Student: The target is a phosphatase from Thermotogae, possibly just one domain of it: MTKVCDRLYVGSEADCFHSRPEWAVVHACKHPCHVNAVGYYGSLPKNHPSYLSLERGANLYLNIVDPDIPLFMSQTFVDFTTFTQKHYIEGKNLLIHCNLGESRAPSLALLFMAKGLHVISDRSYEEARKEFQISYPGYKPGLGIARYFADNWDRLGKGA

The starting design is a 63-residue minibinder: MSRRERRRRRALRRFLRRRAAERPASAKYVRALLASLESGSLSPDDVFDLLENYFGIPEEDVR

The predicted pose of the binder on its target:
């Protein structure tokens, strides 16, 4: 895993864990983490209470894939922001991981650093990305999440 | 890849090609889903989920 700022880490599926004192984990990958935590095969109906996310203790499991078009629901990022702000204020270390550690997880870390921690620019996604890439040179966002962040930047990063 | 998985891929491929041809307004997104299926960046389960939950197209209508 890579430390991107104070108590904030980005990783791949190889970095996944579920229980460690003083840590909170965002599992930003439908496969396998959301599927396993909720317990389903195939797809989950959108009216399921855990369709977008499931919070269990210091774990947040996001139903997020990496399509090449901006097919995301804003509530996913609200749930993310709410969870990470809570645990970060409590003094925990945060791991955000996805499958490859290239797109979903670093995009979410970028969002929290810009909008929650104010340690990189929040003027635009493009400015935030330039600064974030210094801390995480392996950032290779998928076209869908990059487009979604660019188009919705002003609305992102707000909790419930 | 299982026989069921191959069948679901073929059904998705056929459906997405037809829908892009019949519905120009959404063709960009439909072709992007097809490209994601072909490259393997999305599984058939993921494409069915997106079709149902974002476009209102249940799996039984994908033919």
């Amino acid at each position: 895993m890579t430390k991107v700022c104070d108590r904030l880490y980005v990783g791949s599926e190889a970095d996944c864990f579920h229980s460690r004192p003083e840590w909170a984990v965002v599992h930003a990958c439908k496969h396998p983490c959301h599927v396993n935590a909720v317990g389903y095969y195939g797809s989950l109906p959108k009216n399921h209470p855990s369709y977008l996310s499931l919070e269990r203790g210091a774990n947040l499991y996001l139903n997020i894939v990496d399509p090449d078009i901006p097919l995301f629901m804003s509530q996913t990022f609200v749930d993310f922001t709410t969870f990470t702000q809570k645990h970060y204020i409590e003094g925990k270390n945060l791991l955000i991981h996805c499958n490859l550690g290239e797109s979903r997880a670093p995009s979410l870390a970028l969002l929290f650093m810009a909008k929650g921690l104010h340690v990189i620019s929040d003027r635009s996604y493009e400015e935030a990305r330039k600064e974030f890439q210094i801390s995480y040179p392996g950032y290779k966002p998928g076209l869908g999440i990059a487009r979604y962040f660019a188009d919705n930047w002003d609305r992102l990063g707000k909790g419930a | 890849m299982s026989r069921r998985e191959r069948r679901r891929r073929r059904a998705l491929r056929r459906f997405l090609r037809r829908r892009a041809a019949e519905r120009p307004a959404s063709a960009k997104y439909v072709r992007a889903l097809l490209a994601s299926l072909e490259s393997g960046s999305l599984s058939p389960d993921d494409v069915f989920d997106l079709l149902e939950n974002y476009f209102g197209i249940p799996e039984e209508d994908v033919r």

Where does it sit?

Tutor: On target loops that include K30, H31, G42, S43, K46, Y51 and the stretch from V65 to M73. Binder helices 2 and 3 and the loop between them face this site. All structures and binding outcomes here are computed, not measured.

Student: What comes of the binder mutations Y29M, D46V, D49K and N53Y?

Tutor: This mutant is expected to be a much weaker binder, with no reliable pose. In the parent, D46 and D49 on helix 3 form salt bridges with target K30. Removing both acids and putting a lysine there plausibly turns attraction into repulsion, though no mutation is isolated.

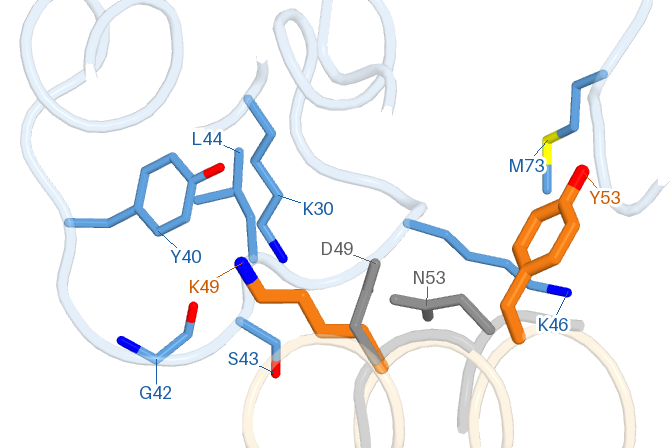
N53Y and D49K on the parent's pose near target K30 and K46, with old side chains gray, new ones orange and target residues blue. Each close-up shows one of several predicted models, with close polar atoms joined by dashes; the description keeps to bonds found in a majority of the models.

Student: And D45N, D49S, L50A and F55Y?

Tutor: The calculation strongly disfavors them and finds no dependable placement. Serine cannot keep D49's salt bridge, and both binder L50 and F55, which rest against target L71, are altered. Either change could matter.

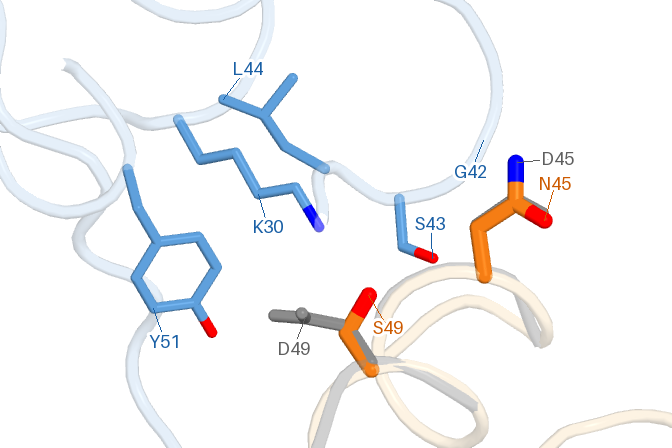
D45N and D49S on the parent's pose, near target K30, G42 and S43.

Student: L50E alone?

Tutor: It is computed to be highly unfavorable, leaving the pose uncertain. Binder L50 lies against target L71, and a charge probably pays a heavy price for shedding water beside that nonpolar side chain.

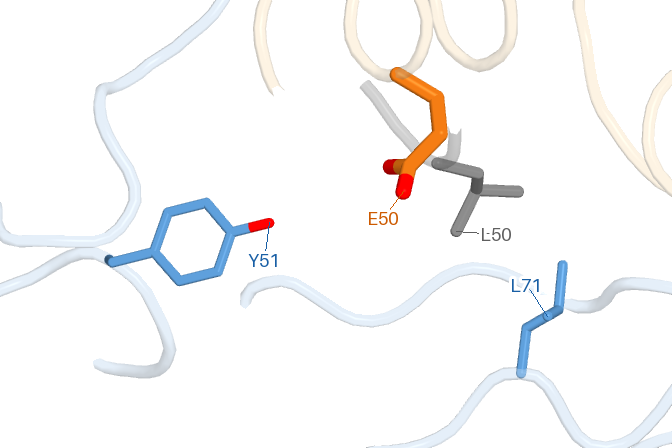
L50E with target Y51 and L71.

Student: What about A32E, L33G, D46N and Y54R?

Tutor: A much weaker binder is expected, and no clear pose emerges. Binder A32 and L33 on helix 2 cover target I69, while Y54 meets target L71, F72 and M73. Charges and glycine seem poor partners for those greasy residues, and D46 loses its charge too.

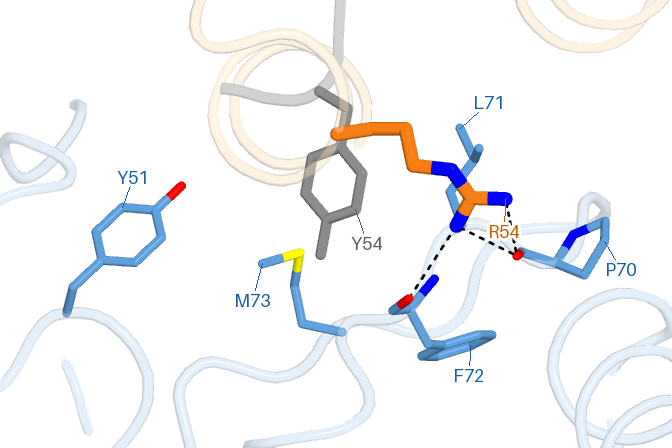
Y54R with target L71, F72 and M73.

Student: D46E, N53Y, Y54I and F55T?

Tutor: These are heavily disfavored by the calculation, with no trustworthy pose. Binder N53's hydrogen bonds to target Y51 and the backbone of L44 and K46 are at stake, as are both aromatic rings against target L71. The blame cannot be divided.

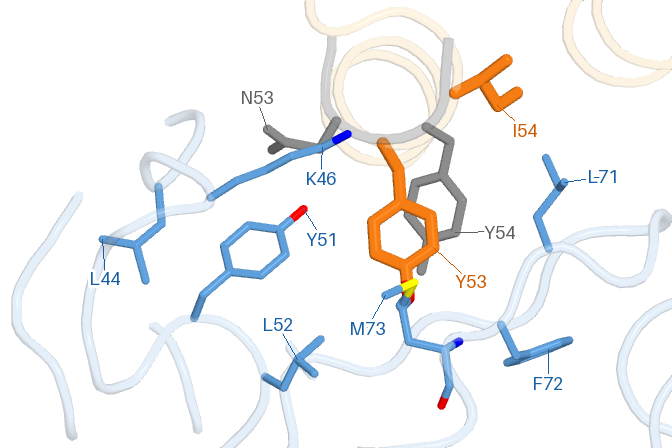
N53Y and Y54I near target K46, Y51 and L71.

Student: How do A32I, L42Q, D46E and D49K fare?

Tutor: They are computed to be very unfavorable, and the binder cannot be placed reliably. Its loop residue L42, which lies on target V65 and P67, becomes polar, while D49K again brings a positive charge toward target K30.

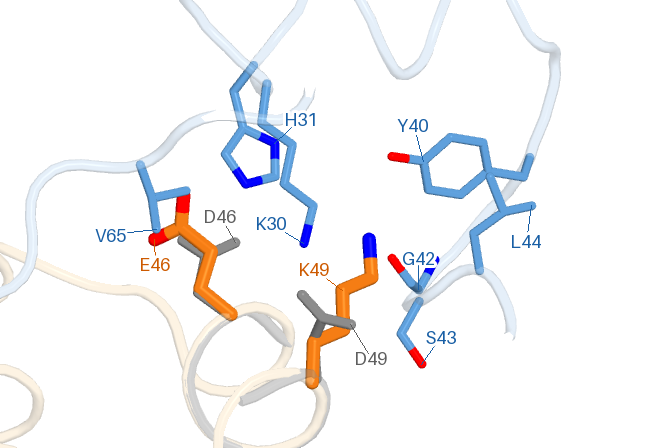
D49K and D46E on the parent's pose, near target K30 and H31.

Student: Y54H alone?

Tutor: This mutant is expected to be a stronger binder and becomes the parent. Histidine keeps tyrosine's contacts with target L71, F72 and M73 and adds a hydrogen bond to the L71 backbone, which likely helps. Binder Y29, L50 and E52 also reach target L71, P67 and K46 respectively, although binder D49 loses touch with target S43 and Y51.

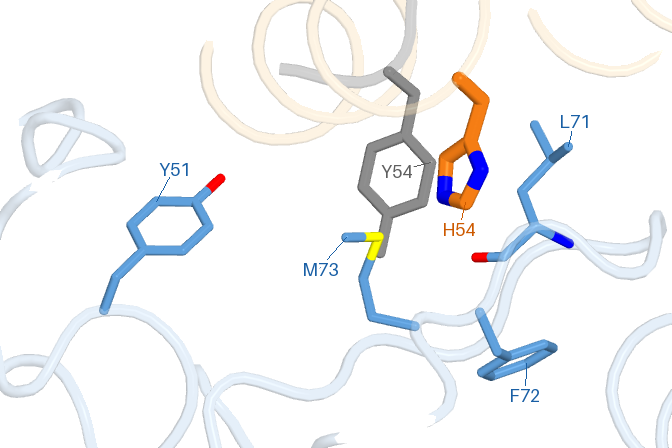
Y54H with target L71, F72 and M73.

Student: S26E, S41E, H54Y and P58R?

Tutor: The calculation strongly disfavors this set. Restoring tyrosine forfeits the backbone hydrogen bond and the contacts with target F72 and M73. Binder E41 also sits near the like charge of target D68, so both may contribute. Binder positions 26 and 58 stay clear of the target.

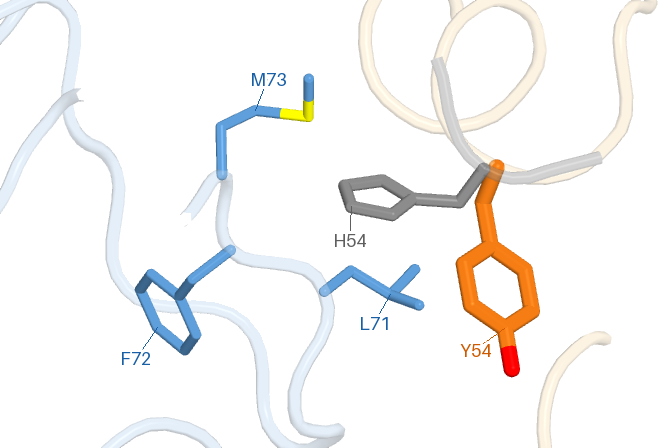
H54Y with target L71, F72 and M73.

Student: Y29A, A32S, N53L and E59P?

Tutor: Together they are computed to be favorable, and all carry forward into the new parent. Binder L53 trades a hydrogen bond to target Y51 for nonpolar contact with target K46, Y51 and M73. S32 still meets target I69, A29 merely grazes it after giving up tyrosine's broader contact, and P59 makes no lasting contact. Leucine is a plausible contributor, but is not isolated.

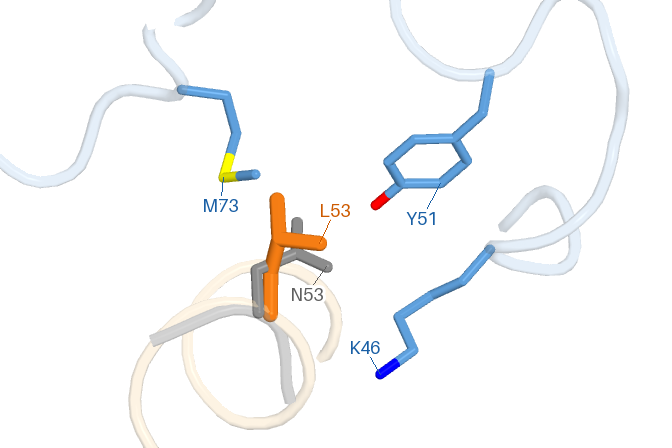
N53L with target K46, Y51 and M73.

Student: A29E, L42M, S43L and D45G?

Tutor: A weaker binder is expected, so the parent stays. Binder M42 keeps target V65 and P67, while E29 and L43 settle against target I69 and H31. G45, however, loses target G42 and might loosen helix 3, perhaps outweighing the added contact.

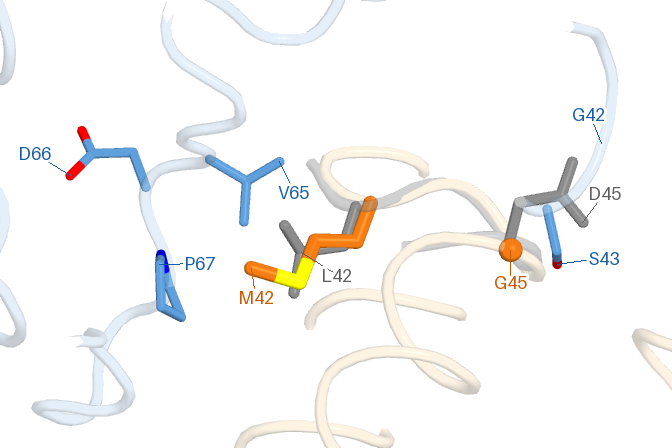
L42M and D45G near target G42, V65 and P67.

Student: D46E by itself?

Tutor: It is computed to be sharply unfavorable. Glutamate still touches target K30, H31 and V65, but loses aspartate's salt bridge to K30 and hydrogen bond to H31. The charge is the same, so the extra methylene probably misplaces the carboxylate.

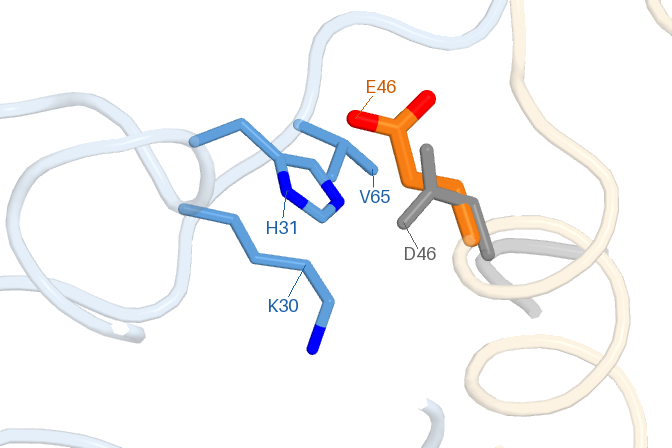
D46E with target K30, H31 and V65.

Student: L33S, E52G, L53I and H54Y?

Tutor: This mutant is expected to be a far weaker binder, without a settled pose. It removes the leucine against target I69 and L71, the glutamate against target K46, and the histidine that bonds to the target backbone. Any could be responsible.

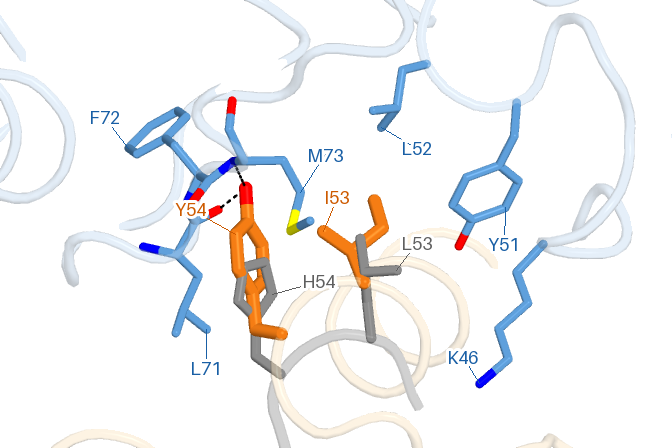
H54Y and L53I near target Y51, L71 and M73.

Student: R8L, S32N, D49R and F55Y?

Tutor: The calculation disfavors them by a wide margin and yields no convincing pose. In this parent, D49 pairs with target K30 and hydrogen-bonds to target S43. Arginine would probably repel K30, though the other mutations may add to the cost.

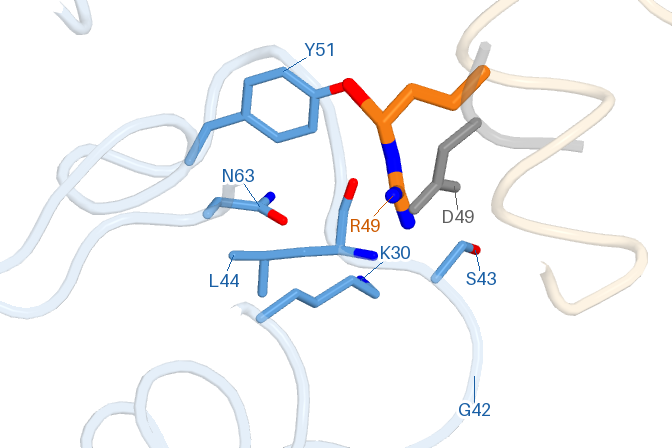
D49R near target K30 and S43.

Student: S32P, D49R, L50Q and E52L?

Tutor: Their combined effect is computed to be very unfavorable, with the pose unresolved. Besides the charge reversal at 49, proline may distort helix 2, and glutamine replaces the leucine against target P67 and L71.

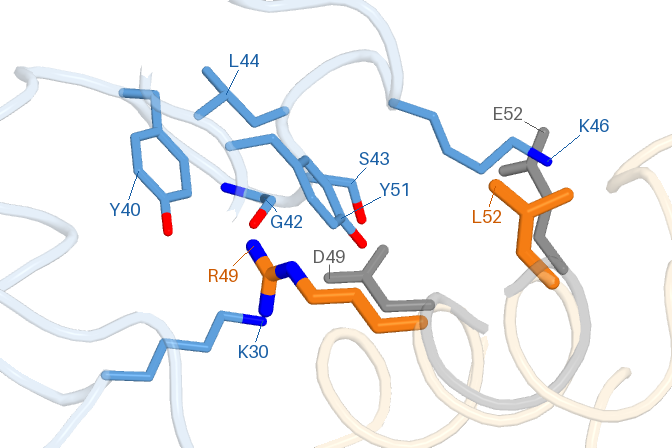
D49R and E52L on the parent's pose, near target K30 and K46.

Student: A29G, L33I, S36V and L53A?

Tutor: A much weaker binder is expected. The pose shifts, and binder A53 no longer reaches target K46, Y51 or M73. Binder I33 keeps target L71 but loses I69, and F55 leaves L71. Thinner nonpolar contact is a likely cause.

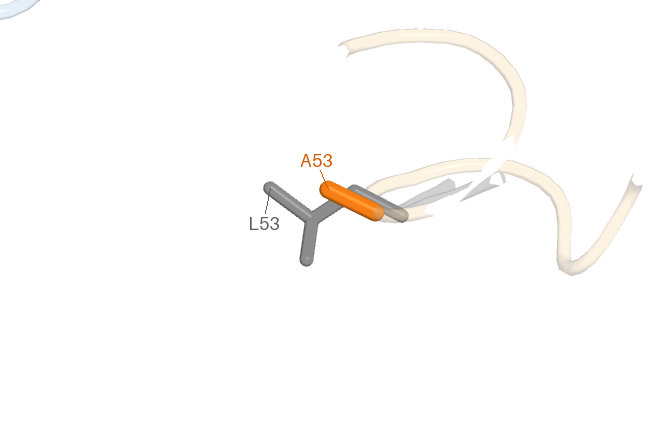
L53A with the parent laid onto the new pose and no target residue close enough to draw.

Student: L16A, in helix 1?

Tutor: It is disfavored by the calculation. Neither residue touches the target consistently, so the contacts do not explain this. Leucine may support the binder's own fold.

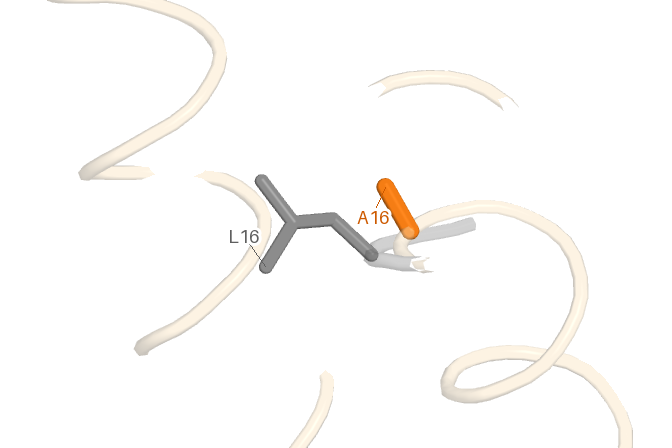
L16A, with no target residue close enough to draw.

Student: R18E, K28R, D46E and F55L?

Tutor: The mutant is computed to be highly unfavorable. Binder E46 hydrogen-bonds to target H31 here but again lacks the K30 salt bridge, and L55 loses phenylalanine's contact with target L71. Binder positions 18 and 28 remain off the interface.

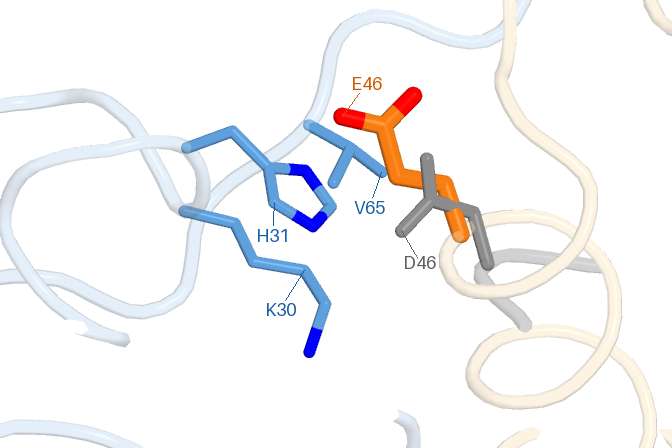
D46E with target K30, H31 and V65.

Student: Which design is best overall?

Tutor: The one carrying Y29A, A32S, N53L, Y54H and E59P. It is expected to be a much stronger binder than the start, and its modelled interface is confident: MSRRERRRRRALRRFLRRRAAERPASAKAVRSLLASLESGSLSPDDVFDLLELHFGIPPEDVR

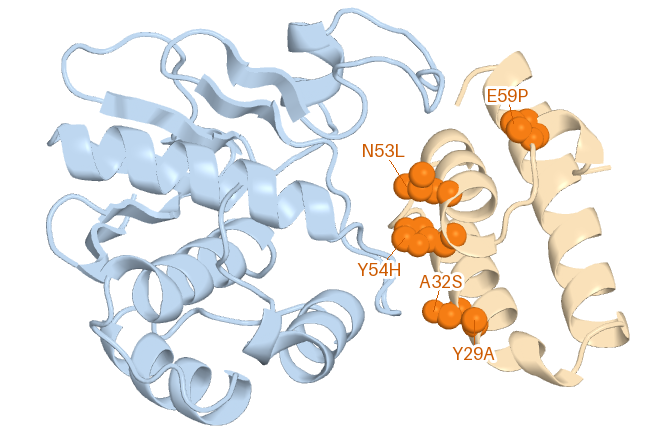
The final complex, with the target pale blue, the binder pale orange and side chains that differ from the start as orange spheres.

Student: So what does this target want from a binder?

Tutor: The predictions favor acids facing target K30, with nonpolar side chains covering the neighboring loop. Binder 46 prefers aspartate to glutamate, 50 prefers leucine to glutamate, and 54 prefers histidine, which bonds to the target L71 backbone, to tyrosine. Single mutants support those three choices.

Combined mutants suggest keeping D49 for target K30, L33 and F55 around target I69 and L71, L42 on target V65 and P67, and L53 against target K46, Y51 and M73. They also argue against positive charges near target K30, acids near target D68, and shrinking these nonpolar side chains or making them polar. Even away from the interface, trimming binder L16 carries a predicted cost.